The binder, an antibody Fv, covers a helix and neighboring loops on a DNA-binding NtrC family response regulator from Alphaproteobacteria. The helix presents a hydrophobic face, with acidic residues at both ends.

Target sequence: MMIDGKRILVVEDEFIVAAMLCDTLEDNGAVPLGPVGRVAEGLTVIAQGGIDAAVLDWNLAGEPGTPLAEALAERGIPFVIATGYGSVEAPFADRPILGKPYISANLIEKLSALF

Starting Fv: VH: EVQLVESGGGLVQPGGSLRLSCAASGFTFSDYFMNWVRQAPGKGLEWVGEIMIKKYSYTTHYAESVKGRFTISRDDSKNSLYLQMNSLKTEDTAVYYCARGPFTKSDGKWSYTEENPWGQGTTVTVSS VL: DIVMTQTPLSLSVTPGQPASISCKSSQSLDFPNGLLLLNWVLQKPGQSPQRLIYEASNRSSGVPDRFSGSGSGTDFTLKISRVEAEDVGVYYCMQLLRGYTFGQGTKLEIK

This is the structural model for those sequences.
């Protein structure tokens, strides 16, 4: 698997979804980081380093995901954006998008393509 | 057989504290998120909060009505769930149930089993 | 919080007749891989709650086949094809996506 051994930050405020994402990543050989459900927590984890990629929920309990996307991009960390509706505006419109609800195979495919 | 037995209910004055316990048996307790749910006299069911498993650092989440006053904890070695209730108000008067959360199946899906996930309840009365 | 709205809040049904309860959520309850995080719970008089339906449409063990659940997204329905005297109680829908929130309950009585 292209994601085997990769350290992948999970940013998701719906905690059962976050737990399921982490299980999916582990089943495919990755090392999930977090999960984190708030922008401030995410920024702290990003600042600590050691992240190969991220899955970023675009809307975190009404907080925009933009500060996290900016922090990831600044450090050259690739990421996939999960969103329920709407477009992702520049400068992040070119990132891989997962429409909610998604299936695990599509998540793994998008993440694998980052490597 | 899954069993959940709540205890520790009683009469307490407003502003007081009380600690509830839930003893679990018949399943691998450490694999399940656990919940507290309450029911005020003559009212519907209200979720109180949940606690995740060790893998997720026992992270807790609470209903807004109890946030900052109630603390959920668990001891996986004793198959026990706890609810610490502080700064109690009369509106906290209810029957309190523990409930088993979803369990991961072989394909990574979170789902309930077919078994009843509820305990029998313990009564808390907050009154002068 | 995800708000769950049940209608009706009360039903009075002649034995043998059908009953239907609607539940609407303030946001979609769809979960990855097609799982629906919606349960139906019955509380009979003087008893603890018991789960009837899980994942929107699956009957729990021991639940008669006259009970059926359906729906997706924000709109869910519990149907009883032929109401019996033992079906008396309060029916709640509940979501499991973010915490567990319940509808107000629907009291079912026999006429």
């Amino acid at each position: 698997m292209m994601i085997d051994g990769k350290r992948i930050l999970v940013v998701e405020d719906e905690f059962i979804v976050a737990a399921m994402l982490c299980d999916t990543l582990e089943d495919n050989g990755a090392v999930p980081l977090g999960p984190v459900g708030r922008v401030a927590e995410g920024l702290t984890v990003i600042a600590q380093g050691g992240i190969d990629a991220a899955v970023l929920d675009w809307n975190l309990a009404g907080e925009p995901g933009t500060p996290l996307a900016e922090a990831l991009a600044e450090r050259g960390i690739p990421f996939v954006i999960a969103t329920g509706y709407g477009s992702v505006e520049a400068p992040f419109a070119d990132r891989p998008i997962l429409g909610k609800p998604y299936i695990s195979a599509n998540l793994i495919e998008k993440l694998s393509a980052l490597f | 057989e899954v069993q959940l037995v709540e205890s520790g209910g009683g009469l307490v004055q407003p502003g007081g504290s009380l600690r509830l316990s839930c003893a679990a048996s018949g399943f691998t307790f450490s694999d399940y998120f656990m919940n507290w749910v309450r029911q005020a006299p003559g009212k519907g069911l209200e979720w109180v909060g949940e606690i995740m498993i060790k893998k997720y650092s026992y992270t807790t989440h609470y209903a807004e009505s109890v946030k900052g006053r109630f603390t959920i904890s668990r001891d996986d070695s004793k198959n026990s769930l706890y609810l610490q209730m502080n700064s109690l108000k009369t509106e906290d008067t209810a029957v309190y149930y523990c409930a088993r959360g979803p369990f991961t199946k072989s394909d990574g899906k979170w789902s309930y089993t077919e078994e009843n996930p509820w305990g029998q309840g313990t009564t808390v009365t907050v009154s002068s | 919080d995800i708000v769950m709205t049940q209608t009706p809040l009360s039903l009075s049904v002649t034995p043998g007749q059908p009953a239907s309860i609607s539940c609407k959520s303030s946001q979609s309850l769809d979960f990855p891989n097609g799982l629906l995080l919606l349960n139906w719970v019955l509380q009979k008089p003087g008893q603890s709650p018991q789960r009837l339906i899980y994942e929107a449409s699956n009957r729990s063990s021991g639940v008669p086949d006259r009970f059926s659940g359906s729906g997706s997204g924000t709109d869910f329905t519990l149907k009883i094809s032929r109401v019996e005297a033992e079906d008396v109680g309060v029916y709640y829908c509940m979501q499991l996506l973010r915490g567990y929130t319940f509808g107000q309950g629907t009291k079912l009585e026999i006429k």

Nothing here is measured: every structure and effect comes from a model that predicts structures. Binder residues carry H: or L: for the heavy or light chain, target residues have no prefix, and numbering is sequential along each chain. Each round edits the reference, meaning the best design so far, and is compared with it.

Round 1 combines K to L at position H:55, Y to L at position H:56 and R to Y at position L:98. H:K55 forms salt bridges with D23 and E26, H:Y56 hydrogen-bonds to D23 and the A19 backbone, and L:R98 pairs with D13 while touching E14. The variant comes out behind in the prediction. It has no reliable placement on the target. Losing partners for the acids is a plausible cause, though no single edit can be blamed.

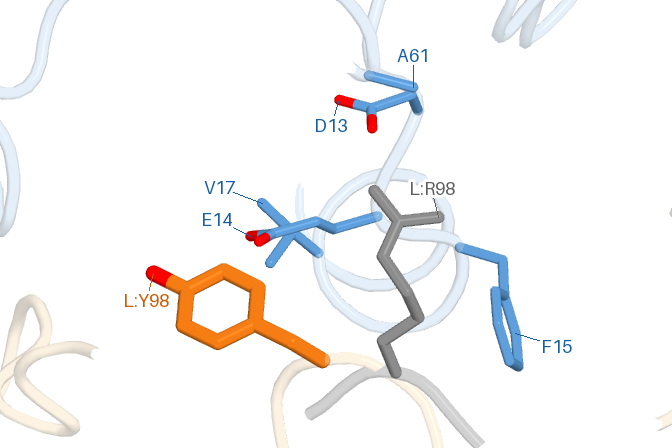
R to Y at L:98 near D13, E14 and F15, overlaid on the earlier pose, with the old side chain gray, the new one orange and target residues blue. In every panel, a dashed line is a polar contact in that particular model; the description keeps to bonds found in a majority of the models.

Round 2 tries R to H at position L:98, replacing the arginine that pairs with D13. Predicted binding is essentially unchanged, so the starting design remains the reference. Histidine hydrogen-bonds to E14 and rests against F15, which may offset the lost salt bridge.

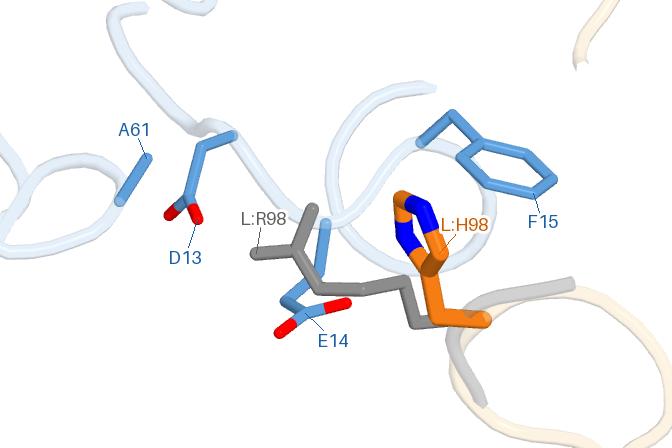
R to H at L:98, with D13, E14 and F15.

Round 3 makes N to S at position L:33, where asparagine hydrogen-bonds to S104 and, backbone to backbone, to Y102. The calculation favors this edit, and it enters the reference. Serine lies against M20 and the pose shifts: L:D30 leaves P101 and L:P32 leaves Y102, while H:W47 gains packing with F15, H:M52 with P35 and H:Y56 with D23. Releasing the target loop may let the heavy chain settle more closely around the helix.

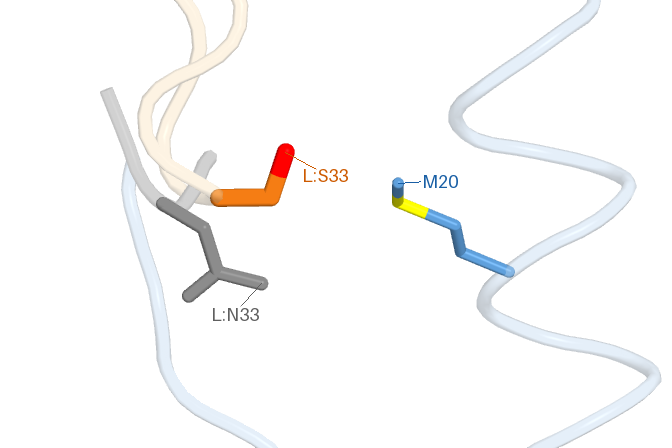
N to S at L:33 beside M20, with the old binder overlaid on the new pose.

Round 4 tests W to F at position H:110. The tryptophan covers I16, A19 and M20 and donates a hydrogen bond to D23. Predicted binding is sharply reduced. Phenylalanine keeps I16 and A19 but loses M20 and D23, and the salt bridge from H:K105 to D23 also disappears. Despite new packing elsewhere, a smaller ring with no NH apparently cannot do the indole's job.

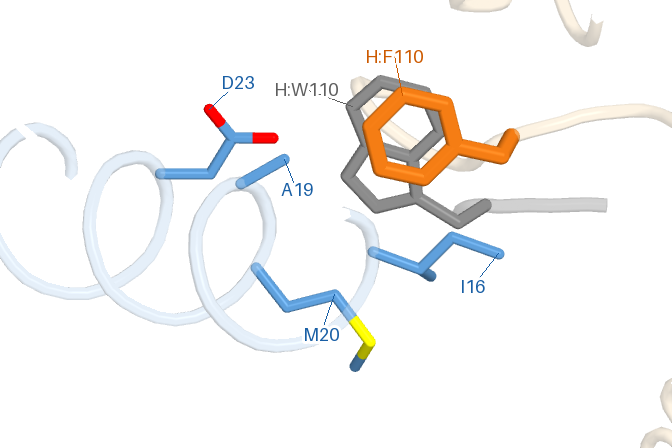
W to F at H:110, with I16, A19, M20 and D23.

Round 5 brings together W to V at position H:110, P to L at position L:32 and L to Y at position L:97. The tryptophan spans the helix face, the proline touches P101 and the leucine touches E14. This variant is expected to be a much weaker binder. The model cannot place it with confidence. Given round 4, losing tryptophan could be enough, but the light-chain edits may contribute.

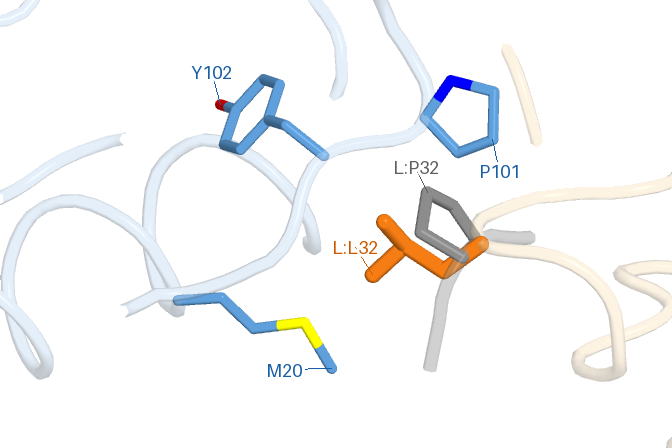
P to L at L:32 near M20, P101 and Y102, overlaid on the earlier pose.

Round 6 makes Y to R at position L:100, a CDR-L3 tyrosine that only grazes F15. The edit is strongly disfavored by the calculation. No dependable pose emerges, and so faint a contact does not explain the result. The tyrosine may support the junction of the two variable domains, where a charge could be hard to accommodate.

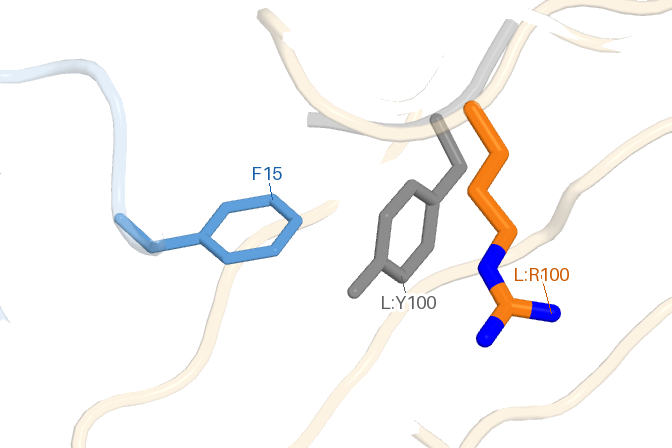
Y to R at L:100, beside F15.

Round 7 tries K to V at position H:55, the lysine bridging D23 and E26. The variant falls behind the reference in the prediction. Valine makes only glancing contact with E26. A short, neutral side chain cannot pair with either carboxylate, which probably accounts for the loss.

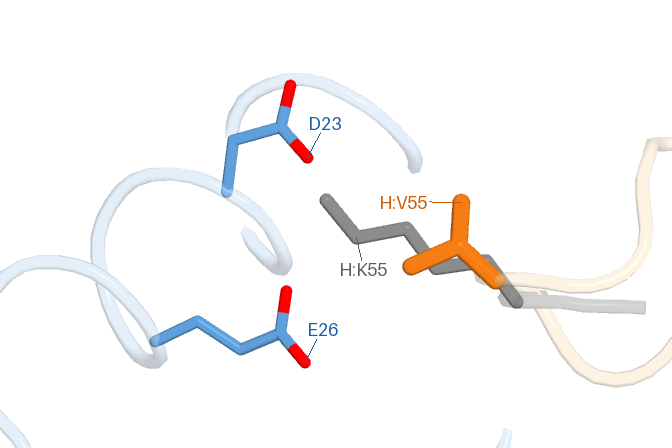
K to V at H:55, with D23 and E26.

Round 8 tests F to I at position H:103, a CDR-H3 residue resting on I16. Predicted binding is improved, and the edit is carried forward. Isoleucine also sits on I16, while framework residue H:K67 gains a contact with R38. The smaller, branched side chain may fit better, but the contacts offer no clear explanation, especially as the new one brings two positive charges together.

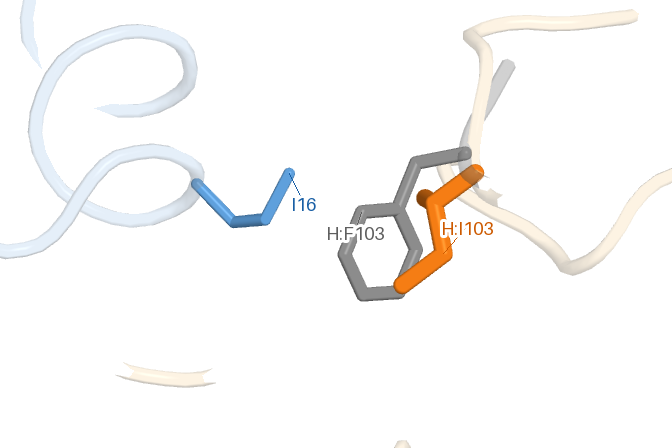
F to I at H:103, beside I16.

Round 9 makes F to L at position H:33, whose ring lightly brushes I16 and A19. This edit is expected to hurt. Leucine has no consistent contact with the target, although H:K105 picks up a salt bridge to D27. The ring may fill space beside the helix or brace neighboring loops in a way that leucine cannot.

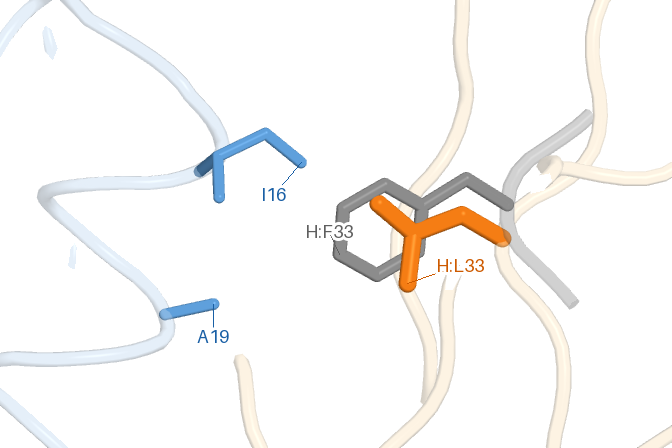
F to L at H:33, with I16 and A19.

Round 10 introduces G to P at position L:99, a glycine just within reach of F15. The design comes out far behind in the prediction. Proline and H:M52 now press against F15 and H:H61 engages D13, but H:W47 loses F15 and H:E64 loses its salt bridge to R38. Proline restricts the backbone and may distort CDR-L3 at a cost the added contacts do not repay.

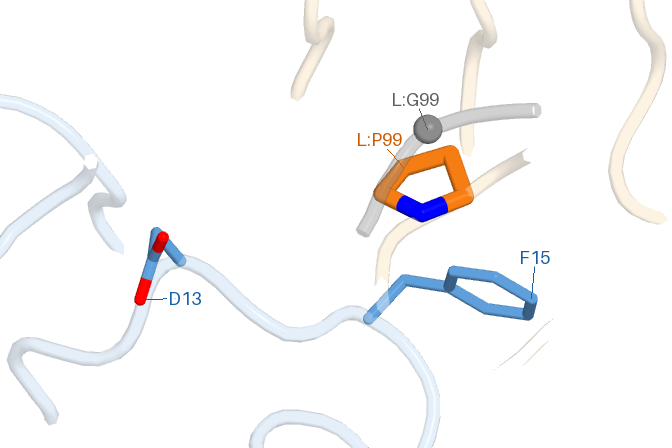
G to P at L:99, with D13 and F15.

Round 11 makes T to P at position H:104, which has no persistent contact with the target. The calculation heavily disfavors the variant, and its placement is uncertain. This residue sits between H:I103 and H:K105, both of which touch the helix. Removing its backbone NH and limiting its rotation could misalign that stretch of CDR-H3.

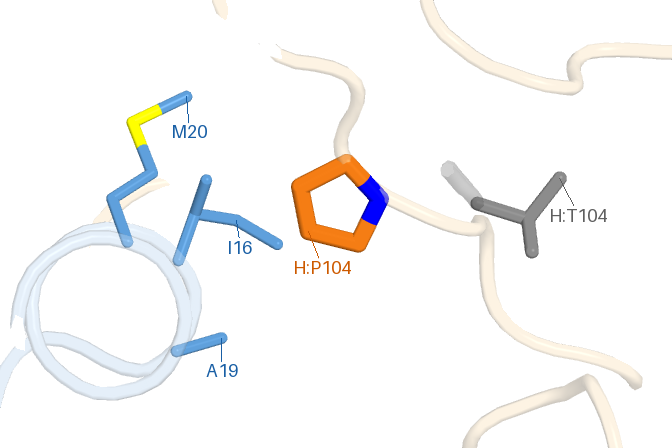
T to P at H:104 near I16, A19 and M20, overlaid on the earlier pose.

Round 12 tries R to K at position L:98. In the current reference, this arginine forms salt bridges with both D13 and E14. The two designs come out about level in the prediction, so arginine stays. Lysine lies against both acids without either bridge. Together with round 2, this suggests that these particular salt bridges are dispensable.

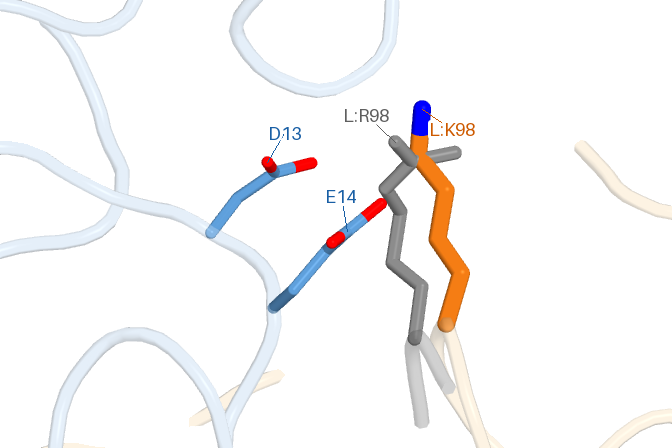
R to K at L:98, with D13 and E14.

Round 13 combines F to N at position L:31, L to G at position L:35 and R to K at position L:98. The phenylalanine covers I16, V17 and M20, the leucine has no regular target contact, and the arginine pairs with D13 and E14. Predicted binding is greatly reduced. Asparagine merely skims I16, glycine makes no lasting contact, lysine bridges to D13, and L:P32 moves from P101 to V17. Since lysine alone is neutral in effect, suspicion falls on lost hydrophobic cover at L:31, a looser CDR-L1, or both.

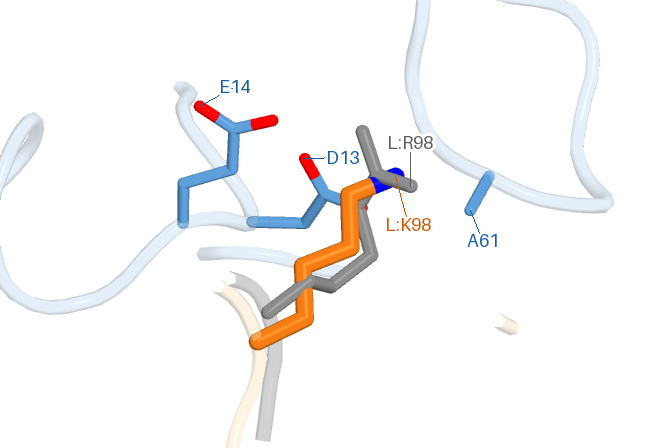
R to K at L:98, with D13, E14 and A61.

Round 14 tests K to R at position H:105, where lysine lies against D23 and forms a salt bridge with it. The result is expected to be a weaker binder. Arginine keeps that bridge and also reaches A19, while the pairing of H:E64 with R38 is lost. Its bulkier tip may nudge the Fv, although the local contacts alone do not explain the decline.

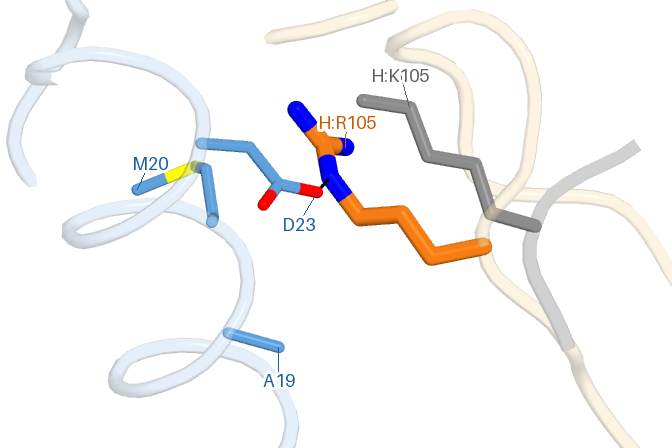
K to R at H:105, with A19, M20 and D23.

Round 15 makes S to T at position H:57, which hydrogen-bonds to the backbone of G34. The calculation shows no real preference, and the reference keeps serine. Threonine makes the same bond, so its extra methyl group seems to be tolerated without adding anything.

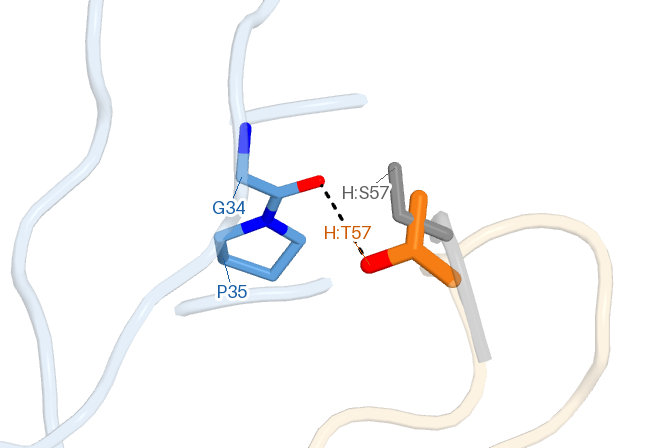
S to T at H:57, with G34 and P35.

Round 16 tries W to S at position H:110, where the indole now lies over A19 and M20 and bonds to D23. The edit is expected to hurt badly. The model finds no convincing pose. Serine can donate a hydrogen bond, but it probably has neither the reach nor the nonpolar surface this site needs.

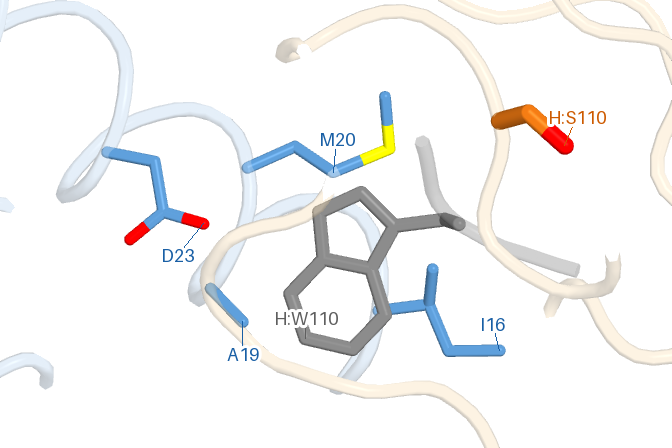
W to S at H:110, with I16, A19, M20 and D23.

Round 17 combines E to K at position H:114, F to L at position L:31 and R to K at position L:98. The glutamate has no stable target contact, the phenylalanine covers I16, V17 and M20, and the arginine pairs with D13 and E14. The combination comes out ahead in the prediction and becomes the reference. Leucine holds V17 and M20, while L:K98 touches both acids and bridges to D13. H:K114 makes no consistent contact, though reversing its charge may suit the acidic surface from a distance. Round 12 suggests that L:98 contributes little by itself, and the effects of the other two edits cannot be separated.

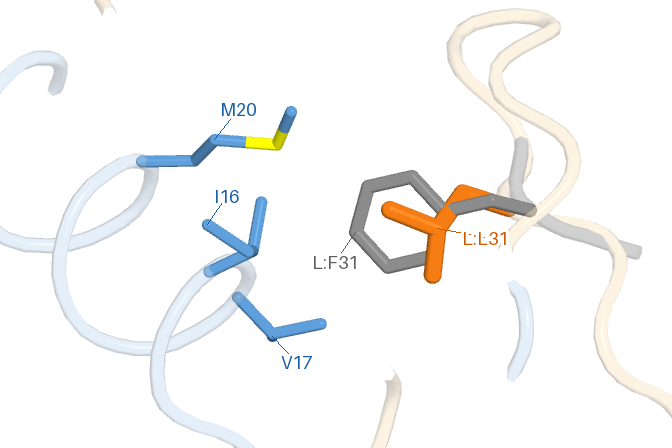
F to L at L:31, with I16, V17 and M20.

The best design overall is the one from round 17, which carries H:I103, H:K114, L:L31, L:S33 and L:K98. It comes out far ahead of the starting Fv in the prediction, and its interface is modelled with confidence.

Final Fv: VH: EVQLVESGGGLVQPGGSLRLSCAASGFTFSDYFMNWVRQAPGKGLEWVGEIMIKKYSYTTHYAESVKGRFTISRDDSKNSLYLQMNSLKTEDTAVYYCARGPITKSDGKWSYTKENPWGQGTTVTVSS VL: DIVMTQTPLSLSVTPGQPASISCKSSQSLDLPSGLLLLNWVLQKPGQSPQRLIYEASNRSSGVPDRFSGSGSGTDFTLKISRVEAEDVGVYYCMQLLKGYTFGQGTKLEIK

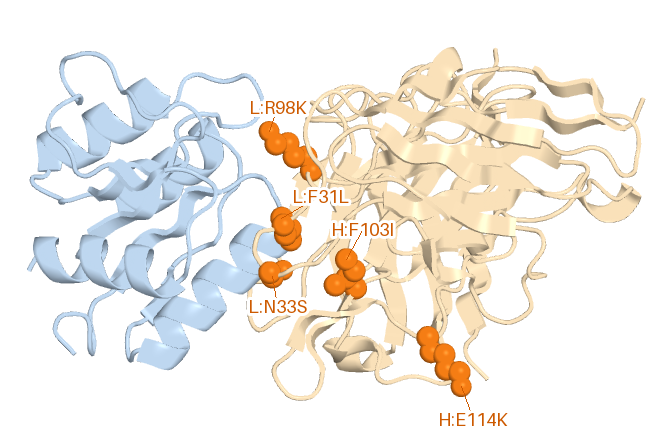
The whole final complex, with the target pale blue, the binder pale orange and side chains that differ from the start as orange spheres.

For this target, the predictions favor hydrophobic cover over the helix face, with polar and positive partners for the acids around it. The clearest preference is tryptophan at H:110, which covers I16, A19 and M20 while bonding to D23. Around it, they favor isoleucine at H:103 and phenylalanine at H:33 against I16, and probably a hydrophobic side chain at L:31 against V17 and M20. Serine is preferred to asparagine at L:33, even at the cost of hydrogen bonds. H:E50, H:M52 and H:H61 surround F15 in the model, though none is tested by an edit.

At D23 and E26, the calculation favors keeping the lysines at H:55 and H:105, with H:Y56 supplying a further hydrogen bond. The D13 and E14 end is more forgiving, with arginine, lysine and histidine each acceptable at L:98. Either small hydroxyl residue serves at H:57 against the G34 backbone.

The predictions argue against shrinking H:110, removing the charge at H:55, swapping in arginine at H:105 or L:100, and putting proline at H:104 or L:99. They also suggest caution with residues that hardly meet the target, since these may hold the contacting loops in shape.